# Substitutions in a minibinder against a UspA-family universal stress protein

The binder covered a surface formed by a β-strand near the target's C-terminus and the helices and loops around it. The target was a nucleotide-binding universal stress protein of the UspA family, from Propionibacteriales. All structures and outcomes described here were computed, and none was measured in an experiment.

Target sequence: MTIVVGFSATPPGRAALLAAADEARLRGTDVLVVNSSRGDAYADPGYAQPADLAWARATLDDAGVTFDVRQEVRGREASEEIVDVLEEVGASLCVIGLRRRSAVGKMLMGSNAHRILMESPCPVLTVRPEEH

Starting design, a 66-residue minibinder: SPYDLILVKVWVNGEPVIFEVDFDEQSDEELEELMERARELAENSENPEDAALAMYILRRYYELYQ

In the starting model, the binder's first strand paired with the target's backbone at V124, T126 and R128. Binder Y3 lay against a target helix at one end of this pairing, and binder W11 covered the target's P121–P123 loop at the other. Each variant was made from the best design so far and compared with it.

## 1. P2G and D4N

P2G with D4N: a better binder, as predicted. In the binder's opening loop, glycine gave up proline's contact with target L18 but added backbone hydrogen bonding to target E130. On the first strand, N4 lost aspartate's salt bridge to target R128 while keeping the backbone pairing and packing. Binder Y3 also reached target A15. A more flexible loop may have seated this end better, though neither substitution was tested alone. Both were carried forward.

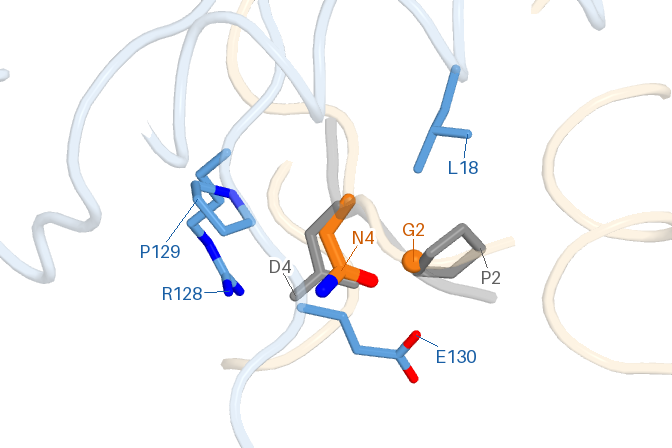
P2G and D4N near target L18, R128 and E130, with old side chains in gray, new ones in orange and target residues in blue. Each close-up shows one of several predicted models, with close polar atoms joined by dashes; the discussion ignores those that don't recur across predictions.

## 2. N4S and Q26D

In silico, N4S with Q26D sharply lowered affinity. Binder N4 had paired with target R128, whereas Q26, in a binder loop, had no steady partner. The variant could not be placed reliably on the target, leaving the cause unresolved, and it was dropped.

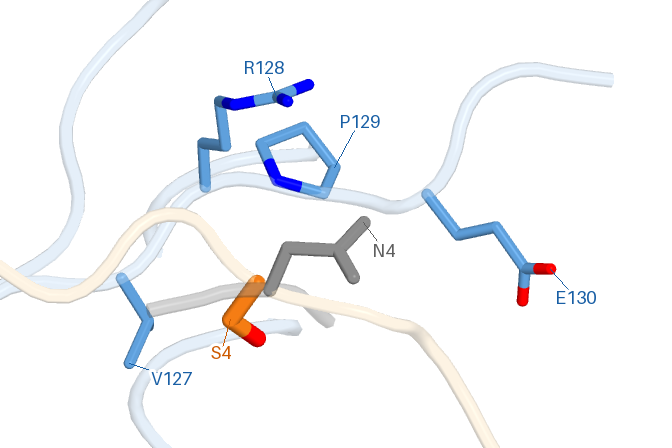
N4S beside target V127, R128, P129 and E130.

## 3. Y3L and D22L

Owing to Y3L and D22L, the modelled complex weakened greatly. Binder Y3 had rested against target A15, L18, A19, D22 and V127, hydrogen-bonding to that aspartate. The binder's own D22, in a loop, had formed a salt bridge with target R128. Leucine can supply neither polar interaction, a plausible reason for the loss, but no dependable structure emerged. Neither substitution was kept.

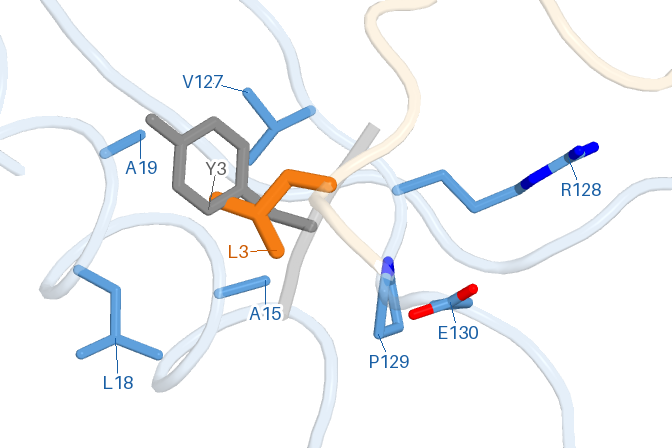
Y3L among target A15, L18, A19 and V127.

## 4. Y3D and D22W

Y3D with D22W: a far worse binder by prediction, with an uncertain placement. Aspartate at binder position 3 would bring a negative charge to a largely nonpolar patch beside target D22. Tryptophan at binder position 22 removed a charge that had complemented target R128. Either could have hurt, and both were discarded.

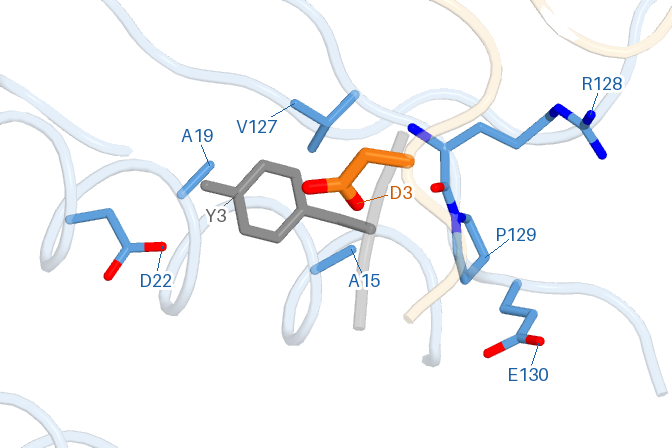
Y3D near target A15, A19, D22 and V127.

## 5. L5Q and I6R

In silico, L5Q with I6R cut affinity steeply. On the binder's first strand, L5 had touched target L125, while I6 had nestled among target L98, M107, T126, V127 and R128. Polar replacements probably suited these greasy contacts poorly, and arginine may also have been repelled by target R128. The binding geometry became unclear, and the pair was dropped.

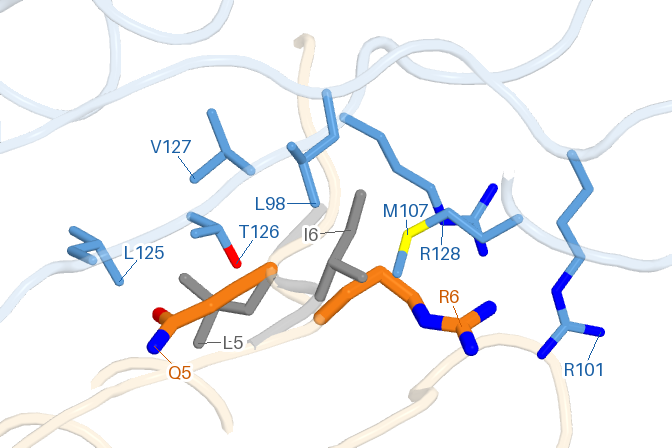
L5Q and I6R with target L98, M107, L125 and R128.

## 6. L5K

Owing to L5K alone, the predicted complex weakened greatly and had no well-defined arrangement. Covering target L125 with lysine would likely carry a cost for stripping water from its charge. This single substitution supported a preference for a nonpolar side chain at binder position 5, where leucine stayed.

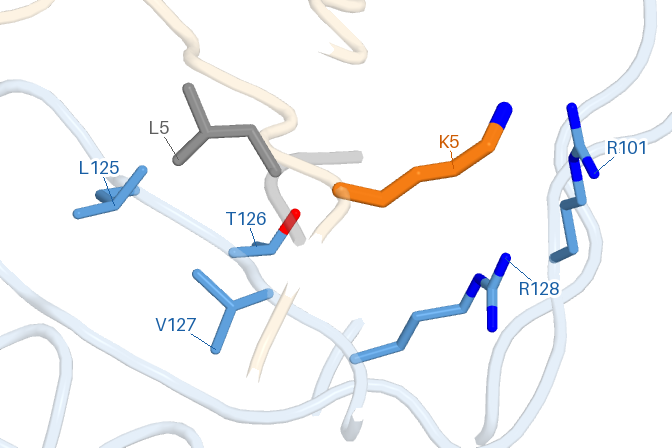
L5K beside target L125, T126, V127 and R128.

## 7. Y3S and D24E

Y3S with D24E: a much worse binder in the calculation, and one that could not be positioned with confidence. Serine was probably too small to replace tyrosine against the target helix. Binder loop residue D24 had formed a salt bridge with target R128, and glutamate preserved its charge, so Y3S was the likelier cause. The variant was set aside.

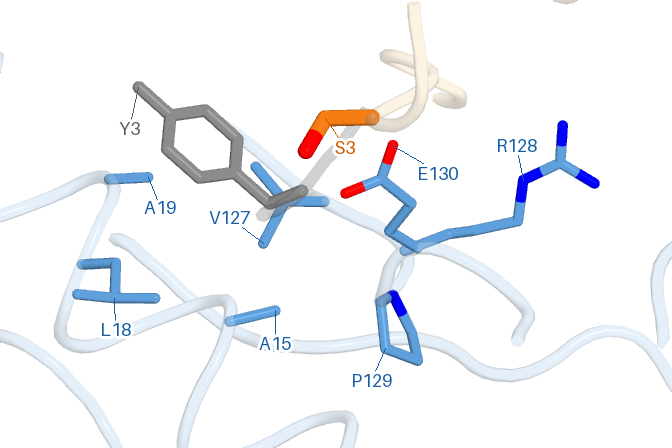
Y3S facing target A15, L18, A19 and V127.

## 8. L7I

In silico, L7I lowered affinity. Binder L7, midway along the first strand, had lain against target T126 and hydrogen-bonded to it through the backbone. Isoleucine is similarly hydrophobic but branches closer to the main chain, so shape may have mattered. The variant's model was too uncertain to confirm this, and leucine was retained.

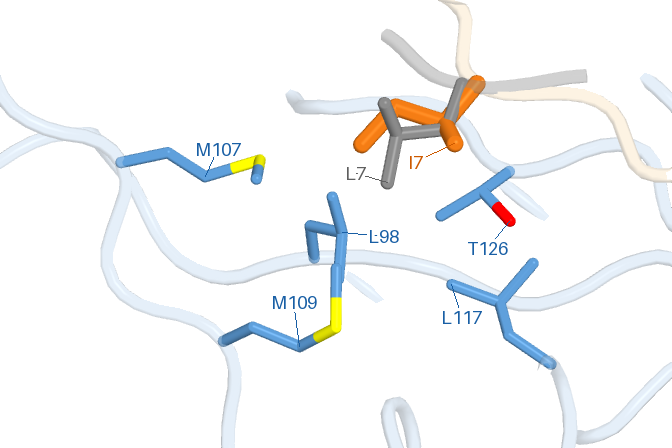
L7I near target L98, M107, M109, L117 and T126.

## 9. K9E and D22T

With K9E and D22T, the computed complex weakened severely. Binder K9, on the first strand, had hydrogen-bonded to the backbone of target L117 and S120 while lying against target L117 and V124. Lysine can donate hydrogen bonds to carbonyls exposed at a helix end, which glutamate cannot. D22T also removed the charge that had paired with target R128. No reliable structure separated these effects, and neither substitution was kept.

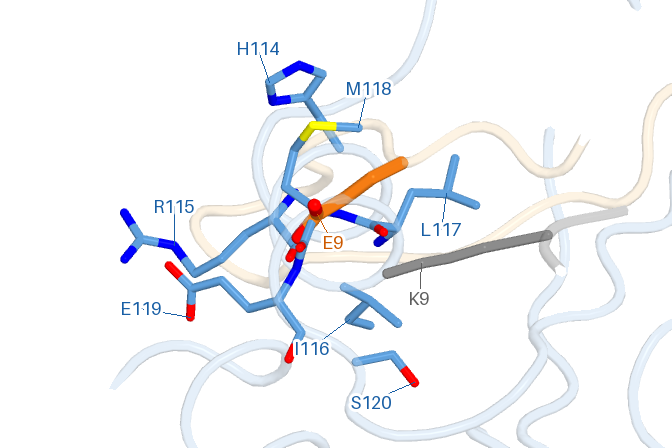
K9E, with the variant laid onto the earlier design's pose, near target L117, M118, E119 and S120.

## 10. K9F

K9F: a far worse predicted binder, without a settled position on the target. Phenylalanine offered nonpolar bulk for target L117 and V124, but no side-chain donor for the target backbone. Lysine's charged tip therefore seemed important, although the ring may also have fitted poorly. Binder K9 stayed.

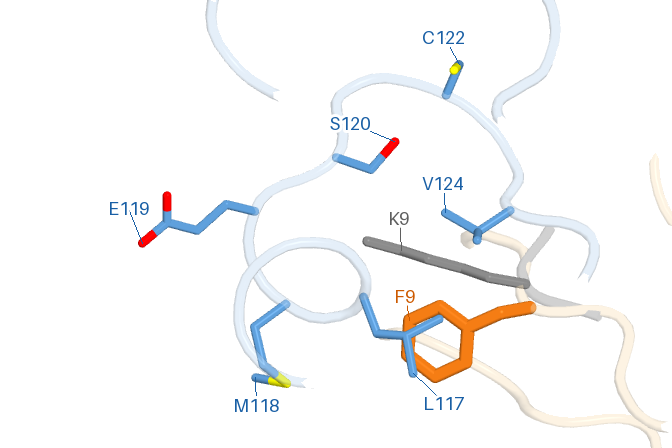
K9F beside target L117, M118, S120 and V124.

## 11. G2T and E63M

In silico, G2T with E63M reduced affinity. Binder T2 kept the backbone pairing with target E130 but lost glycine's additional hydrogen bonding to it, while binder K9 gained a bond to the backbone of target M118. Position 63, on the binder's second helix, had no steady target contact before or after. The loop change offered a possible explanation, but an effect of E63M on the binder's fold could not be excluded. Both were dropped.

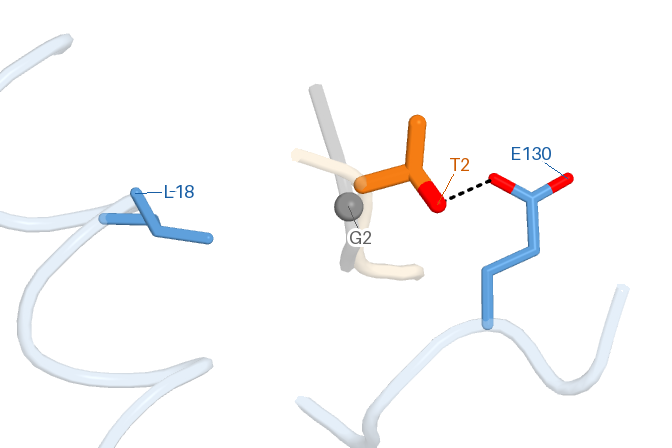
G2T with target L18 and E130.

## 12. E20Y

Owing to E20Y, the modelled complex weakened. E20, on the binder's second strand, had hydrogen-bonded to the backbone of target G105, whereas tyrosine found no lasting contact. Binder K9 also lost its bond to target S120, suggesting that the disturbance reached the neighbouring strand. Glutamate was retained.

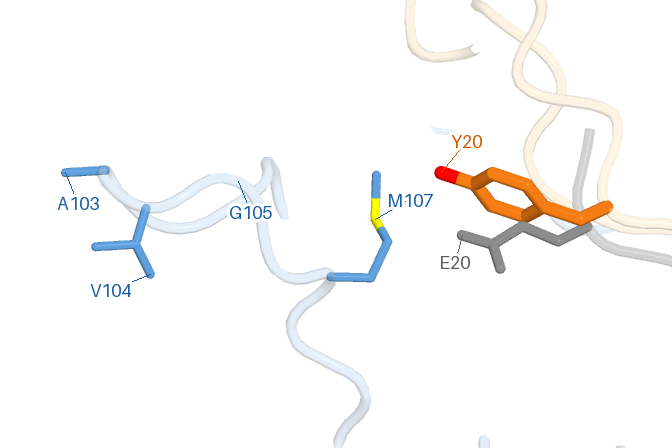
E20Y near target A103, V104, G105 and M107.

## 13. L7T

L7T: a much worse binder, by prediction. The variant gave no trustworthy arrangement to compare with leucine's contacts at target T126. Threonine branches at the β-carbon like isoleucine but is smaller and more polar, which may explain why it fared worse than variant 8. It was not kept.

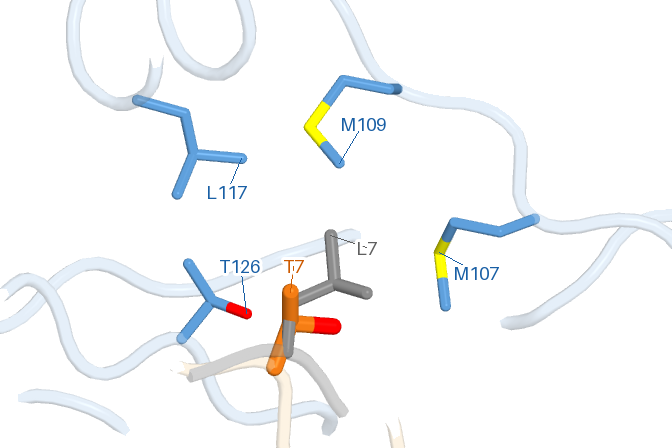
L7T among target M107, M109, L117 and T126.

## 14. W11F and D50S

In silico, W11F with D50S raised affinity greatly. Binder F11 covered target P121, C122 and P123, as tryptophan had. On the binder's second helix, S50 grazed target P123 where aspartate had made no steady contact, and neighbouring E49 now met target S92 and P123. The smaller side chains may have let that helix settle closer, but their contributions could not be separated. Both were carried forward.

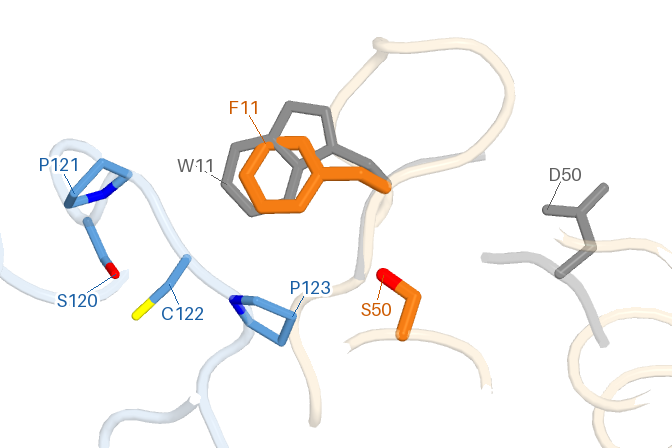
W11F and D50S around target S120, P121, C122 and P123.

## 15. Q26D

Owing to Q26D, the predicted complex weakened greatly. This binder loop position, previously without a steady partner, gained a salt bridge to target R101. Binder I6 also touched target R101 but lost its packing against target T126, and binder Y56 lost contact with target L26. The new charge pair apparently came at the expense of the fit elsewhere, and glutamine stayed.

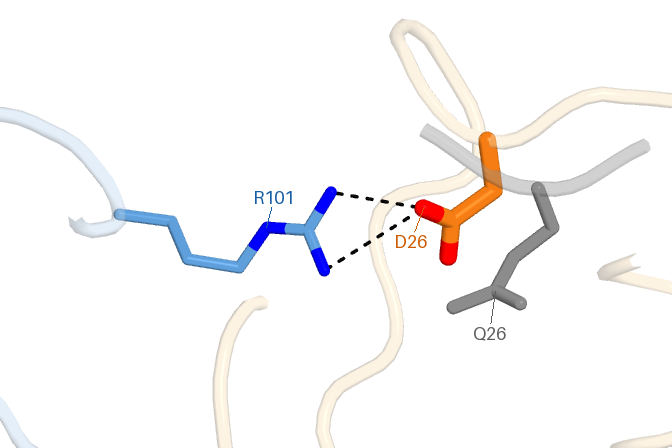
Q26D beside target R101.

## 16. L7I

L7I, now in the design carrying F11 and S50: a far worse binder in the model. Isoleucine kept the hydrogen bonding to target T126 and added packing against target L98 and L117, while binder L5 reached target R128. However, binder Y3 lost its contacts with target L18 and D22, hydrogen-bonding instead to the backbone of target A15 and A19. Extra local packing seemed not to compensate for the rearranged tyrosine. Leucine was again retained.

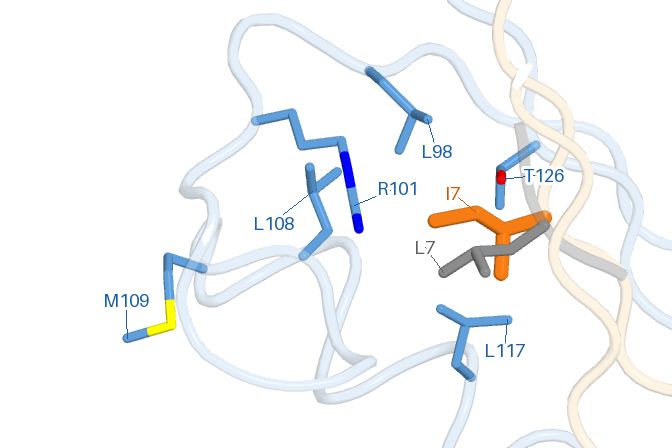
L7I with target L98, M109, L117 and T126.

## 17. D24E

In silico, D24E raised affinity. Both aspartate and glutamate at this binder loop position formed a salt bridge with target R128, so the contacts did not explain the gain. The longer side chain may have reached the arginine with less strain. The result also pointed toward Y3S as the problem in variant 7, although the backgrounds differed. D24E was carried forward.

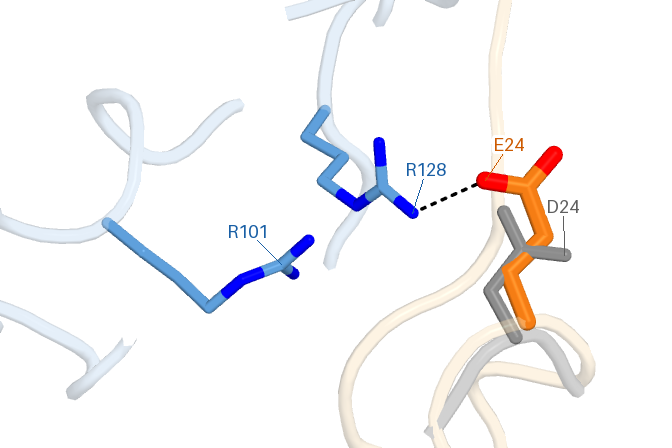
D24E near target R101 and R128.

## 18. N4S and Y56I

With N4S and Y56I, the computed complex weakened sharply. Binder S4 preserved asparagine's contacts with target R128. On the second helix, binder Y56 had spanned target D22, E23, L26 and L125, whereas isoleucine reached only E23. Binder L53 shifted from target L125 to P123, binder I6 lost packing against target T126, and binder K9 lost its bond to target M118. A new salt bridge between binder R60 and target E130 did not offset the losses. Removing the ring was a plausible cause, but N4S had also appeared in variant 2 and was never isolated. Neither was kept.

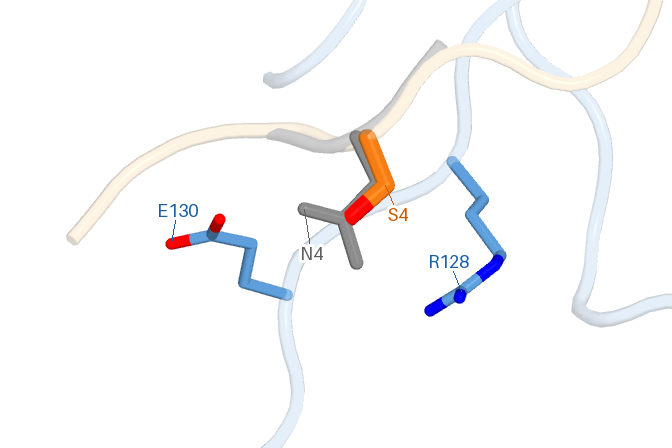
N4S beside target R128 and E130.

## The resulting design

Variant 17 was the best overall, carrying P2G, D4N, W11F, D24E and D50S. It was predicted to bind far better than the starting design, and its interface was modelled with confidence.

Final sequence: SGYNLILVKVFVNGEPVIFEVDFEEQSDEELEELMERARELAENSENPESAALAMYILRRYYELYQ

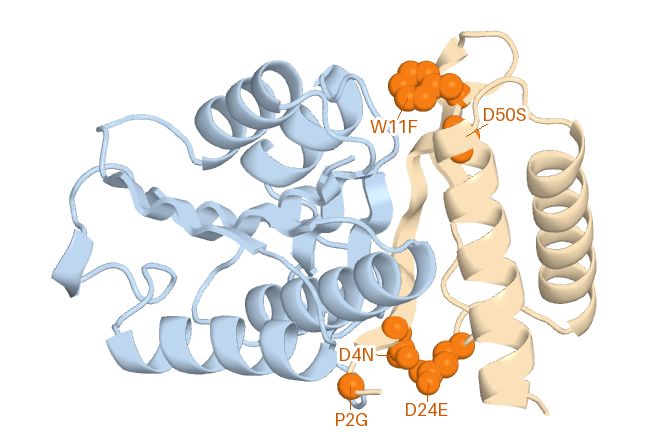
The whole final complex, with the target in pale blue, the binder in pale orange and side chains that differ from the start as orange spheres.

## What this target wants from a binder

The predictions favored a binder strand paired with target V124, T126 and R128. Along it, they favored tyrosine at position 3 for packing and hydrogen bonding against the target helix, nonpolar side chains at 5 and 6, leucine at 7, and lysine at 9 for the backbone around target L117–S120. Binder G2 with N4, and F11 with S50, were favored as pairs.

Beyond that strand, the best model placed acidic binder residues 22 and 24 against target R128, with glutamate preferred at 24. The binder's second helix covered target P123 with E49, target L125 with L53, and the target helix around L26 with Y56.

The predictions disfavored β-branching at binder position 7, lysine at 5, phenylalanine at 9, tyrosine at 20 and aspartate at 26, along with every variant that replaced binder Y3 or Y56. New salt bridges or extra packing brought no predicted benefit in variants that also loosened either tyrosine's contacts.